# Shaping a nanobody against a NifU N-terminal domain

The surface this nanobody covers is largely helical and mixes acidic with hydrophobic side chains. It belongs to a NifU N-terminal domain-containing protein of the NIF iron-sulfur cluster assembly system. All structures and outcomes here are computed, and none has been tested experimentally.

Target sequence: MNDIYQELIMEHARNPRNVGVIRGAKKILAKNPFCGDEAEIYLKIKNNKVIDIKYQIQGCILSRASLSIFSEYIKGKSTSAVSKIKDEDIFKMIGGTPSPSRQKCVLFGCEAIHANLDTWPKKNPSTRLMTRRSQK

Starting nanobody: EVQLQESGGGLVQAGGSLRLSCAASGSSFSNRMMGWYRQAPGKQREVVAVISTDGRPSYVDSVKGRFTISRDNAKNTVYLQMNSLKPEDTAVYYCNVIRIGLFEPKEWGKGTLVTVSS

Here is the predicted structure of the unmutated complex.
């Protein structure tokens, strides 16, 4: 089983899914300060669902594979379902918990998405944010 | 979106060999990591072998050295060469696309029965 997960990681690193840009979509910037991995992530959200995701990444094998796997996982899910994805759920997708020094490689893209979903859609000029957020 | 048809199963004596085939149609086959699964009577379906888009195989320990997975992207076909068969290899064999870790796919073909007699 561990060998099969290693092949899954290599598959996604060498043949990543959802690489690209979405024209007109909000750009989410993700950085891993420990090793300099960087990603630009684009989400298309309609009716509280992630209907498309694209990204560009410069990073190590693990970060490239993890973002590729995560992008396939969240496509078609509601924003609330995506917000409930925990670090351990992501670690299961790659075959187990990485060492502490490697965990940010796995998580930095997901963390950037979560941060933006928590405030989505706050920057839209037509959005009346303050009436909805009056509750604690 | 990939439609799958397994074939090549049958009855074989222990120590024998069989070659399974999986014809795939619909979606882009060559852009998918593929795998073989098996389900023994009364047991859960389990992955036994996977093959990357570039043709790199990987196996579970119970079949390493005996089974060989391969693919022919021009024919949209995945194969499983099974050698040195044992009675515990008796199962219905299925192929499918490998997605999102090794989570069980939702849709399956009919499979092909392999029976290994002692």
């Amino acid at each position: 089983m561990n060998d099969i997960y290693q092949e899954l990681i290599m598959e996604h690193a060498r043949n990543p899914r959802n690489v690209g840009v979405i024209r007109g979509a909000k750009k989410i910037l993700a950085k891993n300060p420990f090793c300099g991995d960087e990603a630009e992530i684009y989400l298309k959200i309609k009716n509280n669902k992630v209907i498309d995701i694209k990204y560009q990444i410069q990073g190590c094998i693990l970060s490239r594979a993890s973002l590729s796997i995560f992008s396939e996982y969240i496509k078609g899910k509601s924003t609330s379902a995506v917000s409930k994805i925990k670090d351990e759920d992501i670690f299961k997708m790659i075959g187990g918990t990485p060492s502490p020094s490697r965990q940010k490689c796995v998580l930095f893209g997901c963390e950037a998405i979560h941060a933006n979903l928590d405030t989505w859609p706050k920057k839209n000029p037509s959005t009346r944010l303050m009436t909805r957020r009056s509750q604690k | 979106e990939v439609q799958l048809q397994e074939s090549g199963g049958g009855l074989v004596q222990a120590g024998g060999s069989l070659r399974l085939s999986c014809a795939a149609s619909g979606s882009s086959f060559s852009n998918r990591m593929m795998g073989w699964y098996r389900q023994a009577p009364g047991k859960q379906r389990e992955v036994v072998a996977v093959i990357s888009t570039d043709g790199r195989p990987s196996y579970v320990d119970s079949v390493k050295g005996r089974f060989t997975i391969s693919r022919d992207n021009a024919k949209n076909t995945v194969y499983l060469q099974m050698n040195s068969l044992k009675p515990e290899d008796t199962a219905v064999y299925y192929c499918n696309v490998i997605r999102i870790g090794l989570f069980e796919p939702k849709e399956w073909g009919k499979g092909t029965l392999v029976t290994v007699s002692s």

Numbering runs sequentially along each chain, without an antibody scheme. Each mutant is built on, and compared with, the current lead, initially the starting nanobody.

## CDR3 and the surface around target E72

Binder I100, in CDR3, only grazes target E72 and is replaced in I100→G. For this variant, binding probably improves greatly, and it becomes the current lead. The G100 backbone hydrogen-bonds to target E72, while binder L102 reaches target L8 and binder E104 takes over from F103 against target Y73. Losing the branched side chain may let the loop settle closer.

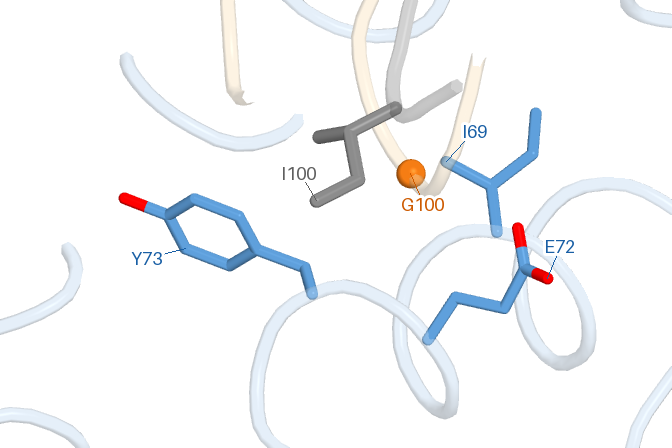
I100→G beside target I69, E72 and Y73, with the old side chain gray, the new orange and target residues blue. Dashes in these pictures mark polar contacts in a single prediction; the text counts only contacts that most of the models share.

G100→S and E104→F alter that glycine and the glutamate resting on target Y73. The pair lowers predicted affinity. S100 keeps the backbone bond, but F104 finds no stable partner and binder L102 leaves target I4, Y5 and L8. This rearrangement may be the cost, though either replacement could cause it.

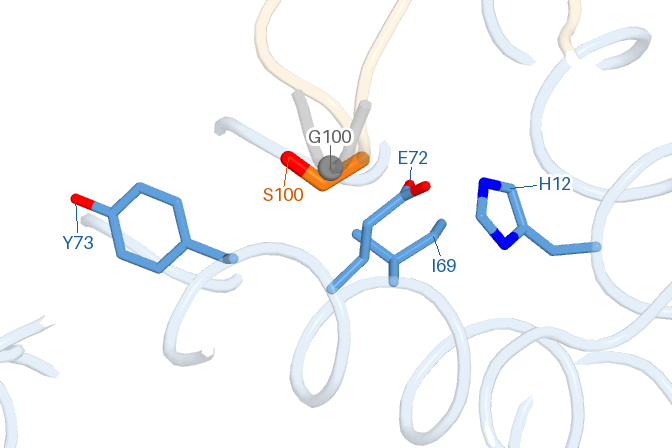
G100→S with target H12, I69, E72 and Y73.

## CDR1, CDR2 and the acidic helix

In CDR1, R32→K replaces an arginine near the similarly charged target R17. The predicted result is a neutral change, and the current lead stays. K32 has no lasting contact, suggesting that neither side chain contributes much.

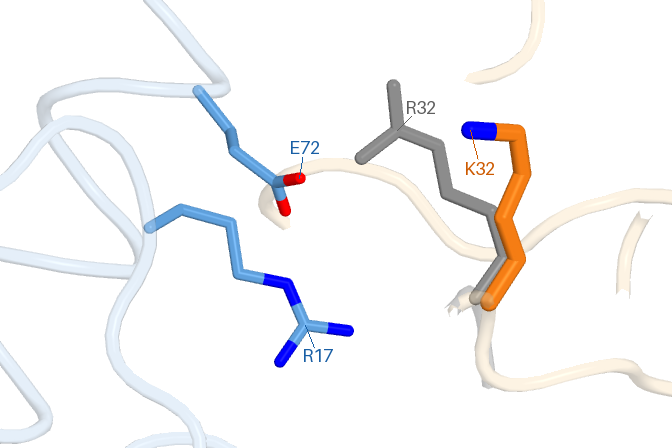
R32→K with target R17 and E72.

S52→D changes a CDR2 serine that brushes target E7 and E11. If it were made, binding would probably be severely compromised. D52 presses against both glutamates, where its negative charge is presumably repelled.

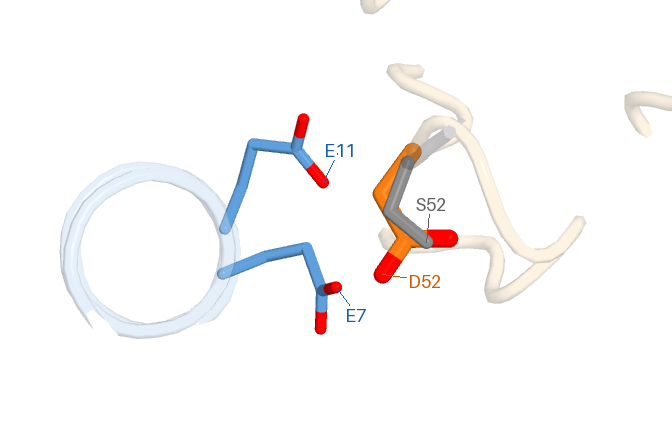
S52→D with target E7 and E11.

R32→N revisits the arginine near target R17, while D54→E lengthens a CDR2 aspartate that lies near target E11 and forms a salt bridge with target R14. Predicted affinity increases, and both enter the current lead. N32 skims target E11 and R17, and E54 trades the salt bridge for a hydrogen bond to target N15. Less positive charge or longer reach could help, but their contributions cannot be separated.

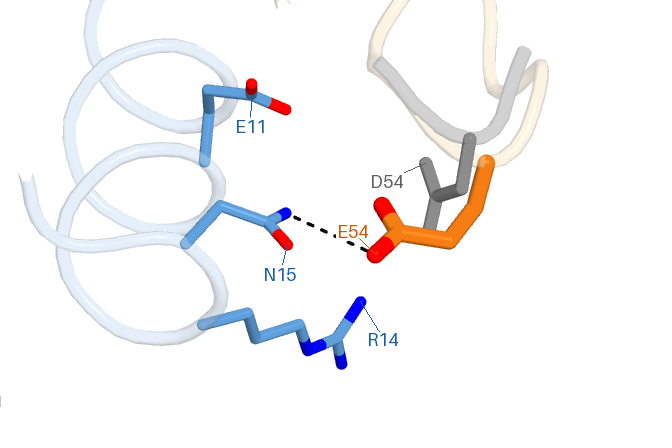
D54→E with target E11, R14 and N15.

S58→D alters a CDR2 serine lying against target D3, I4 and E7, and G101→Y a CDR3 glycine barely reaching target L8 and I69. For this mutant, binding probably deteriorates sharply. Y101 meets target Y5 and K92, but binder L102 loses target I4 and L8, and D58 sits against acidic target E7. Loop distortion and repulsion are both plausible.

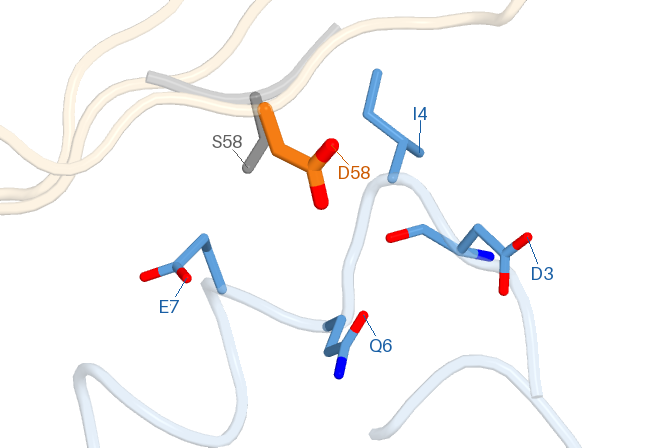
S58→D with target D3, I4, Q6 and E7.

S52→N and T53→N replace the serine against target E7 and a threonine whose backbone and side chain hydrogen-bond to target E11. Together they lower predicted affinity greatly. N52 bonds to target E7, but N53 hardly reaches target E11 and binder E54 releases target N15. The new bond apparently cannot offset these losses.

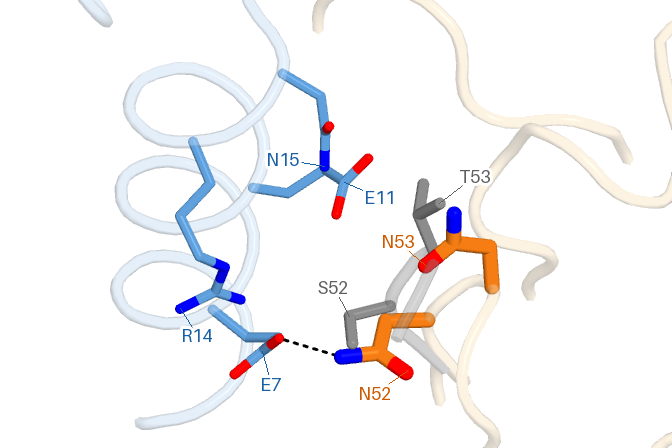
S52→N and T53→N with target E7, E11, R14 and N15.

M33→L replaces a CDR1 methionine spanning target E7, L8 and E11. The prediction is a setback. L33 keeps the latter residues but loses target E7, as does binder V50. Methionine's longer, unbranched chain probably follows the helix better.

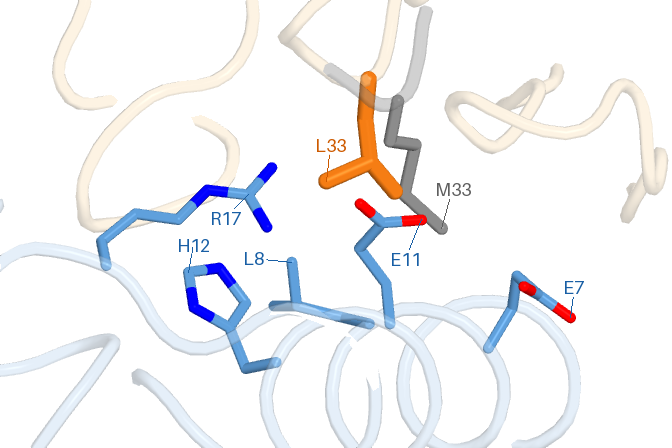
M33→L with target E7, L8, E11, H12 and R17.

R56→S removes a CDR2 salt bridge to target E7, and F103→L changes a CDR3 residue glancing off target Y5. With both made, binding would probably be compromised. S56 offers only a hydrogen bond to target E7. L103 moves onto target Y73, K92 and M93, while binder L102 loses target Y5. Either the missing charge pair or the shifted loop could be responsible.

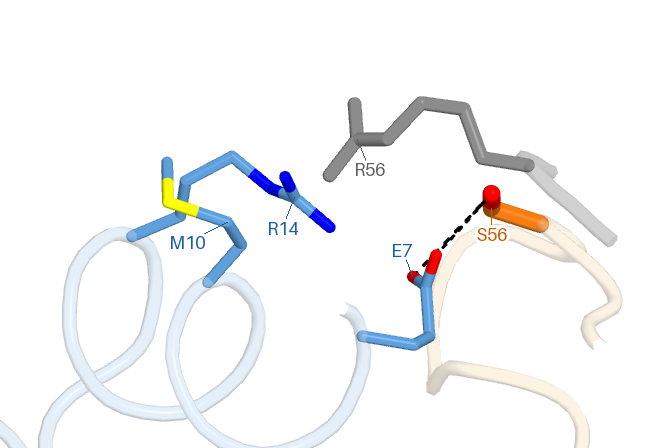
R56→S with target E7, M10 and R14.

T53→N now comes alone, replacing the threonine bonded to target E11. Relative to the current lead, predicted affinity decreases steeply. N53 makes only faint contact with target E11 and N15, suggesting that lost hydrogen bonding here is enough to explain the earlier double asparagine result.

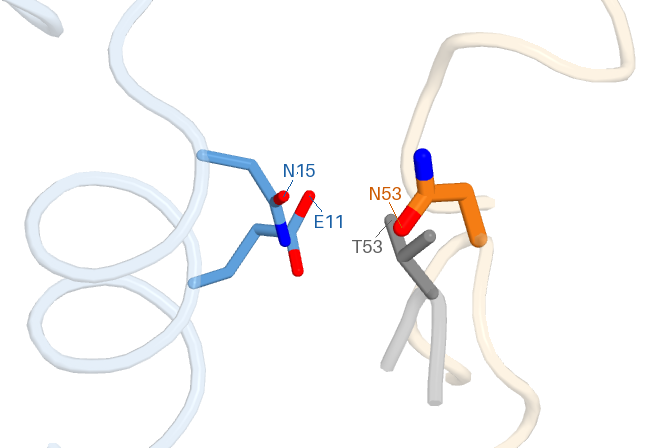
T53→N with target E11 and N15.

## The hydrophobic patches and their polar border

Y59→W enlarges a CDR2 residue at the fringe of target D3 and I4, and L102→W enlarges the CDR3 leucine covering target I4, Y5 and L8. For this variant, binding probably deteriorates. W59 stays peripheral, and W102 keeps leucine's partners while adding a backbone bond to target M93. However, binder V50 loses target E7 and binder E104 loses target Y73, so the extra bulk may disturb the surrounding fit.

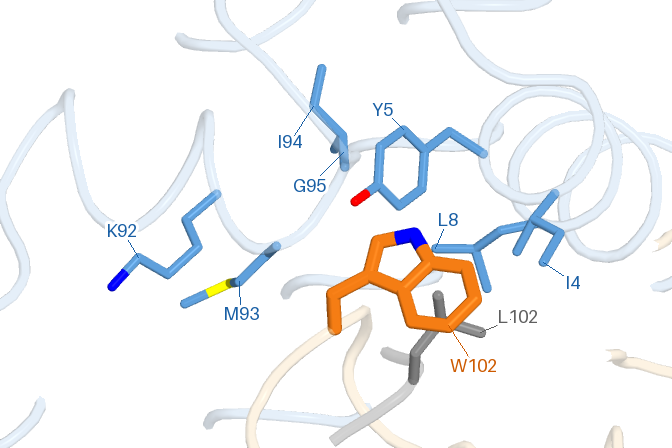
L102→W with target I4, Y5, L8, K92 and M93.

T53→S trims the threonine bonded to target E11, while E104→F replaces a glutamate that hydrogen-bonds to the backbone of target Y73 but lies against acidic target E72. The pair raises predicted affinity and is carried into the current lead. S53 keeps the bonds to target E11 and adds target N15. F104 spreads over target I69, E72, Y73 and M93, plausibly exchanging repulsion for hydrophobic packing. Neither replacement earns sole credit, and F104's earlier lack of contact alongside S100 suggests that its placement depends on its neighbours.

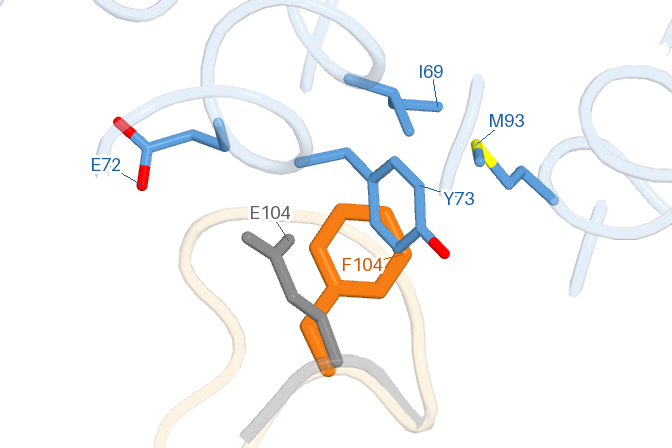
E104→F with target I69, E72, Y73 and M93.

S53→H replaces the serine bonded to target E11 and N15, and G100→T the glycine whose backbone now bonds to target H12. The computed outcome is a major setback. H53 still bonds to target E11, but T100 loses the bond to target H12, and the backbones of binder I98 and R99 release target R17. Crowding at either position could unseat CDR3.

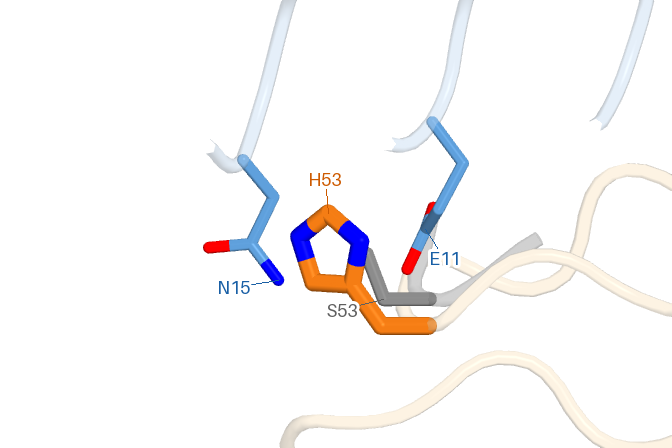
S53→H with target E11 and N15.

M33→I changes the methionine across target E7, L8 and E11, and V50→L the CDR2 valine on target I4 and E7. If both were made, binding would probably be badly compromised. L50 retains its partners, but I33 holds only target E11, and binder framework residue V47 loses target I4. A poor fit for branched residues at 33 would agree with the leucine result, although L50 may contribute.

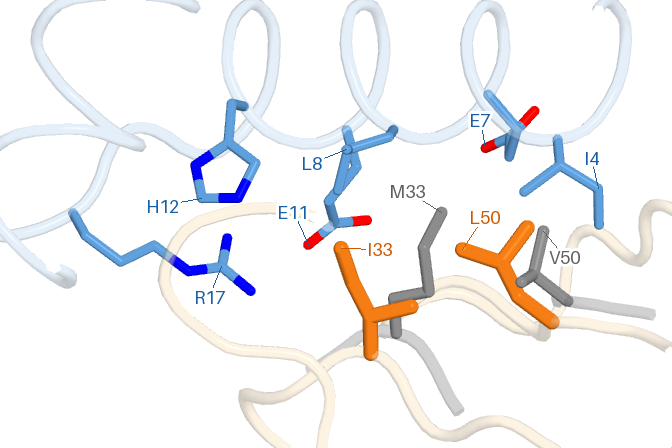
M33→I and V50→L with target I4, E7, L8 and E11.

F104→Y adds a hydroxyl to the ring covering target I69, E72, Y73 and M93. Predicted affinity decreases. Y104 retains only target Y73, probably because its polar tip is hard to accommodate in this largely hydrophobic patch.

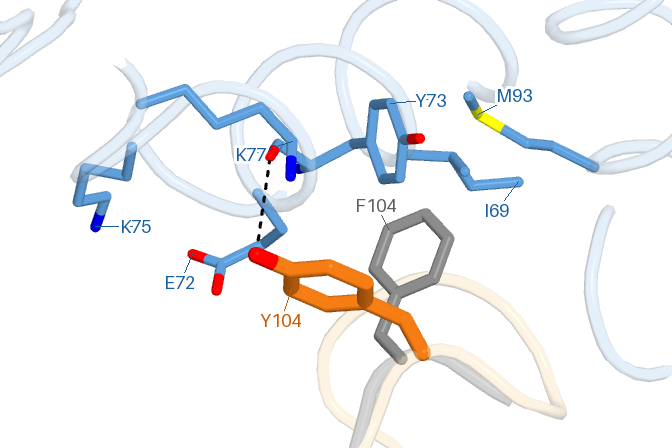
F104→Y with target I69, E72, Y73 and M93.

L102→W returns by itself, replacing the leucine on target I4, Y5 and L8. Binding probably deteriorates markedly. W102 now has no persistent contact, and binder I98 and R99 lose their backbone bonds to the target. Tryptophan seems to disturb the loop in both backgrounds, more severely here.

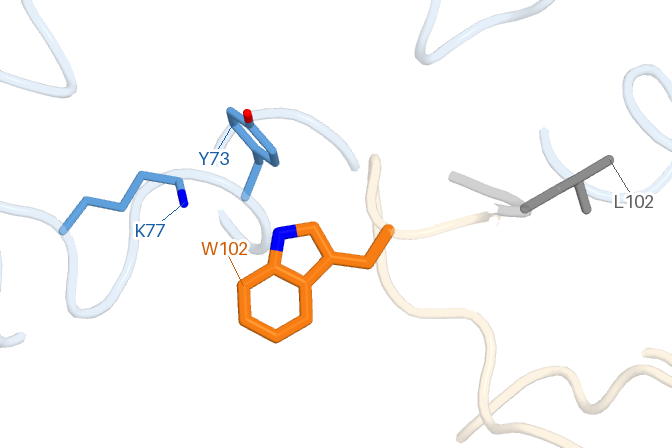
L102→W with target Y73 and K77, the old binder overlaid on the new pose.

G100→L and L102→P replace the glycine bonded to target H12 and the leucine on target I4, Y5 and L8. They lower predicted affinity greatly. L100 rests on target E72 and Y73 without the backbone bond, P102 misses target L8, and binder I98 and R99 again release target R17. Added bulk and proline's rigidity could each misshape the loop.

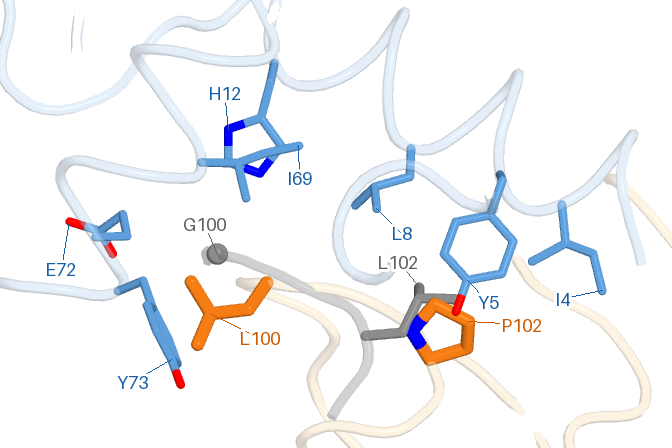
G100→L and L102→P with target I4, Y5, L8, H12, E72 and Y73.

## The complete interface

The best design carries R32→N, T53→S, D54→E, I100→G and E104→F. It is predicted to bind far better than the starting nanobody, with a confidently modelled interface.

Final nanobody: EVQLQESGGGLVQAGGSLRLSCAASGSSFSNNMMGWYRQAPGKQREVVAVISSEGRPSYVDSVKGRFTISRDNAKNTVYLQMNSLKPEDTAVYYCNVIRGGLFFPKEWGKGTLVTVSS

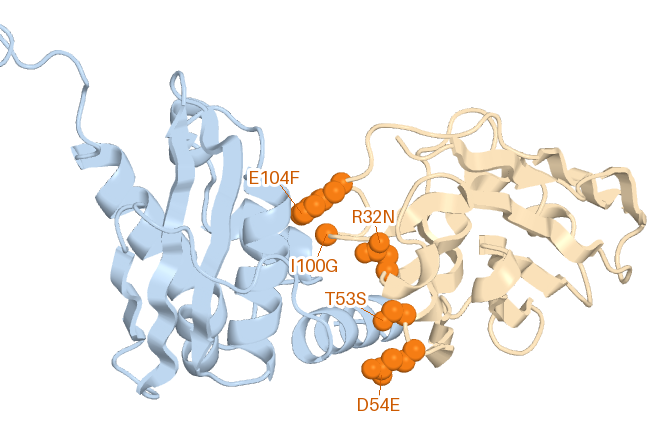
The final complex, with the target pale blue, the binder pale orange and side chains differing from the start as orange spheres.

Along the target's acidic helix, the predictions favor methionine at binder 33, serine at 52, and a small hydroxyl-bearing residue at 53 to bond with target E11. Complementary charges line this region: binder R56 pairs with target E7, binder E54 with target R14, and binder K64 with target D3, although their individual value is not established.

In CDR3, they favor glycine at 100, which appears to let the backbone at 98 to 100 bond with target H12 and R17. Leucine at 102 suits target I4, Y5 and L8, and phenylalanine at 104 suits target I69, Y73 and M93.

The predictions argue against negative charge at binder 52, asparagine at 53, branching at 33, tryptophan at 102 and a ring hydroxyl at 104. Side chains at 100 also look unfavorable, though serine, threonine and leucine appear there only alongside other replacements.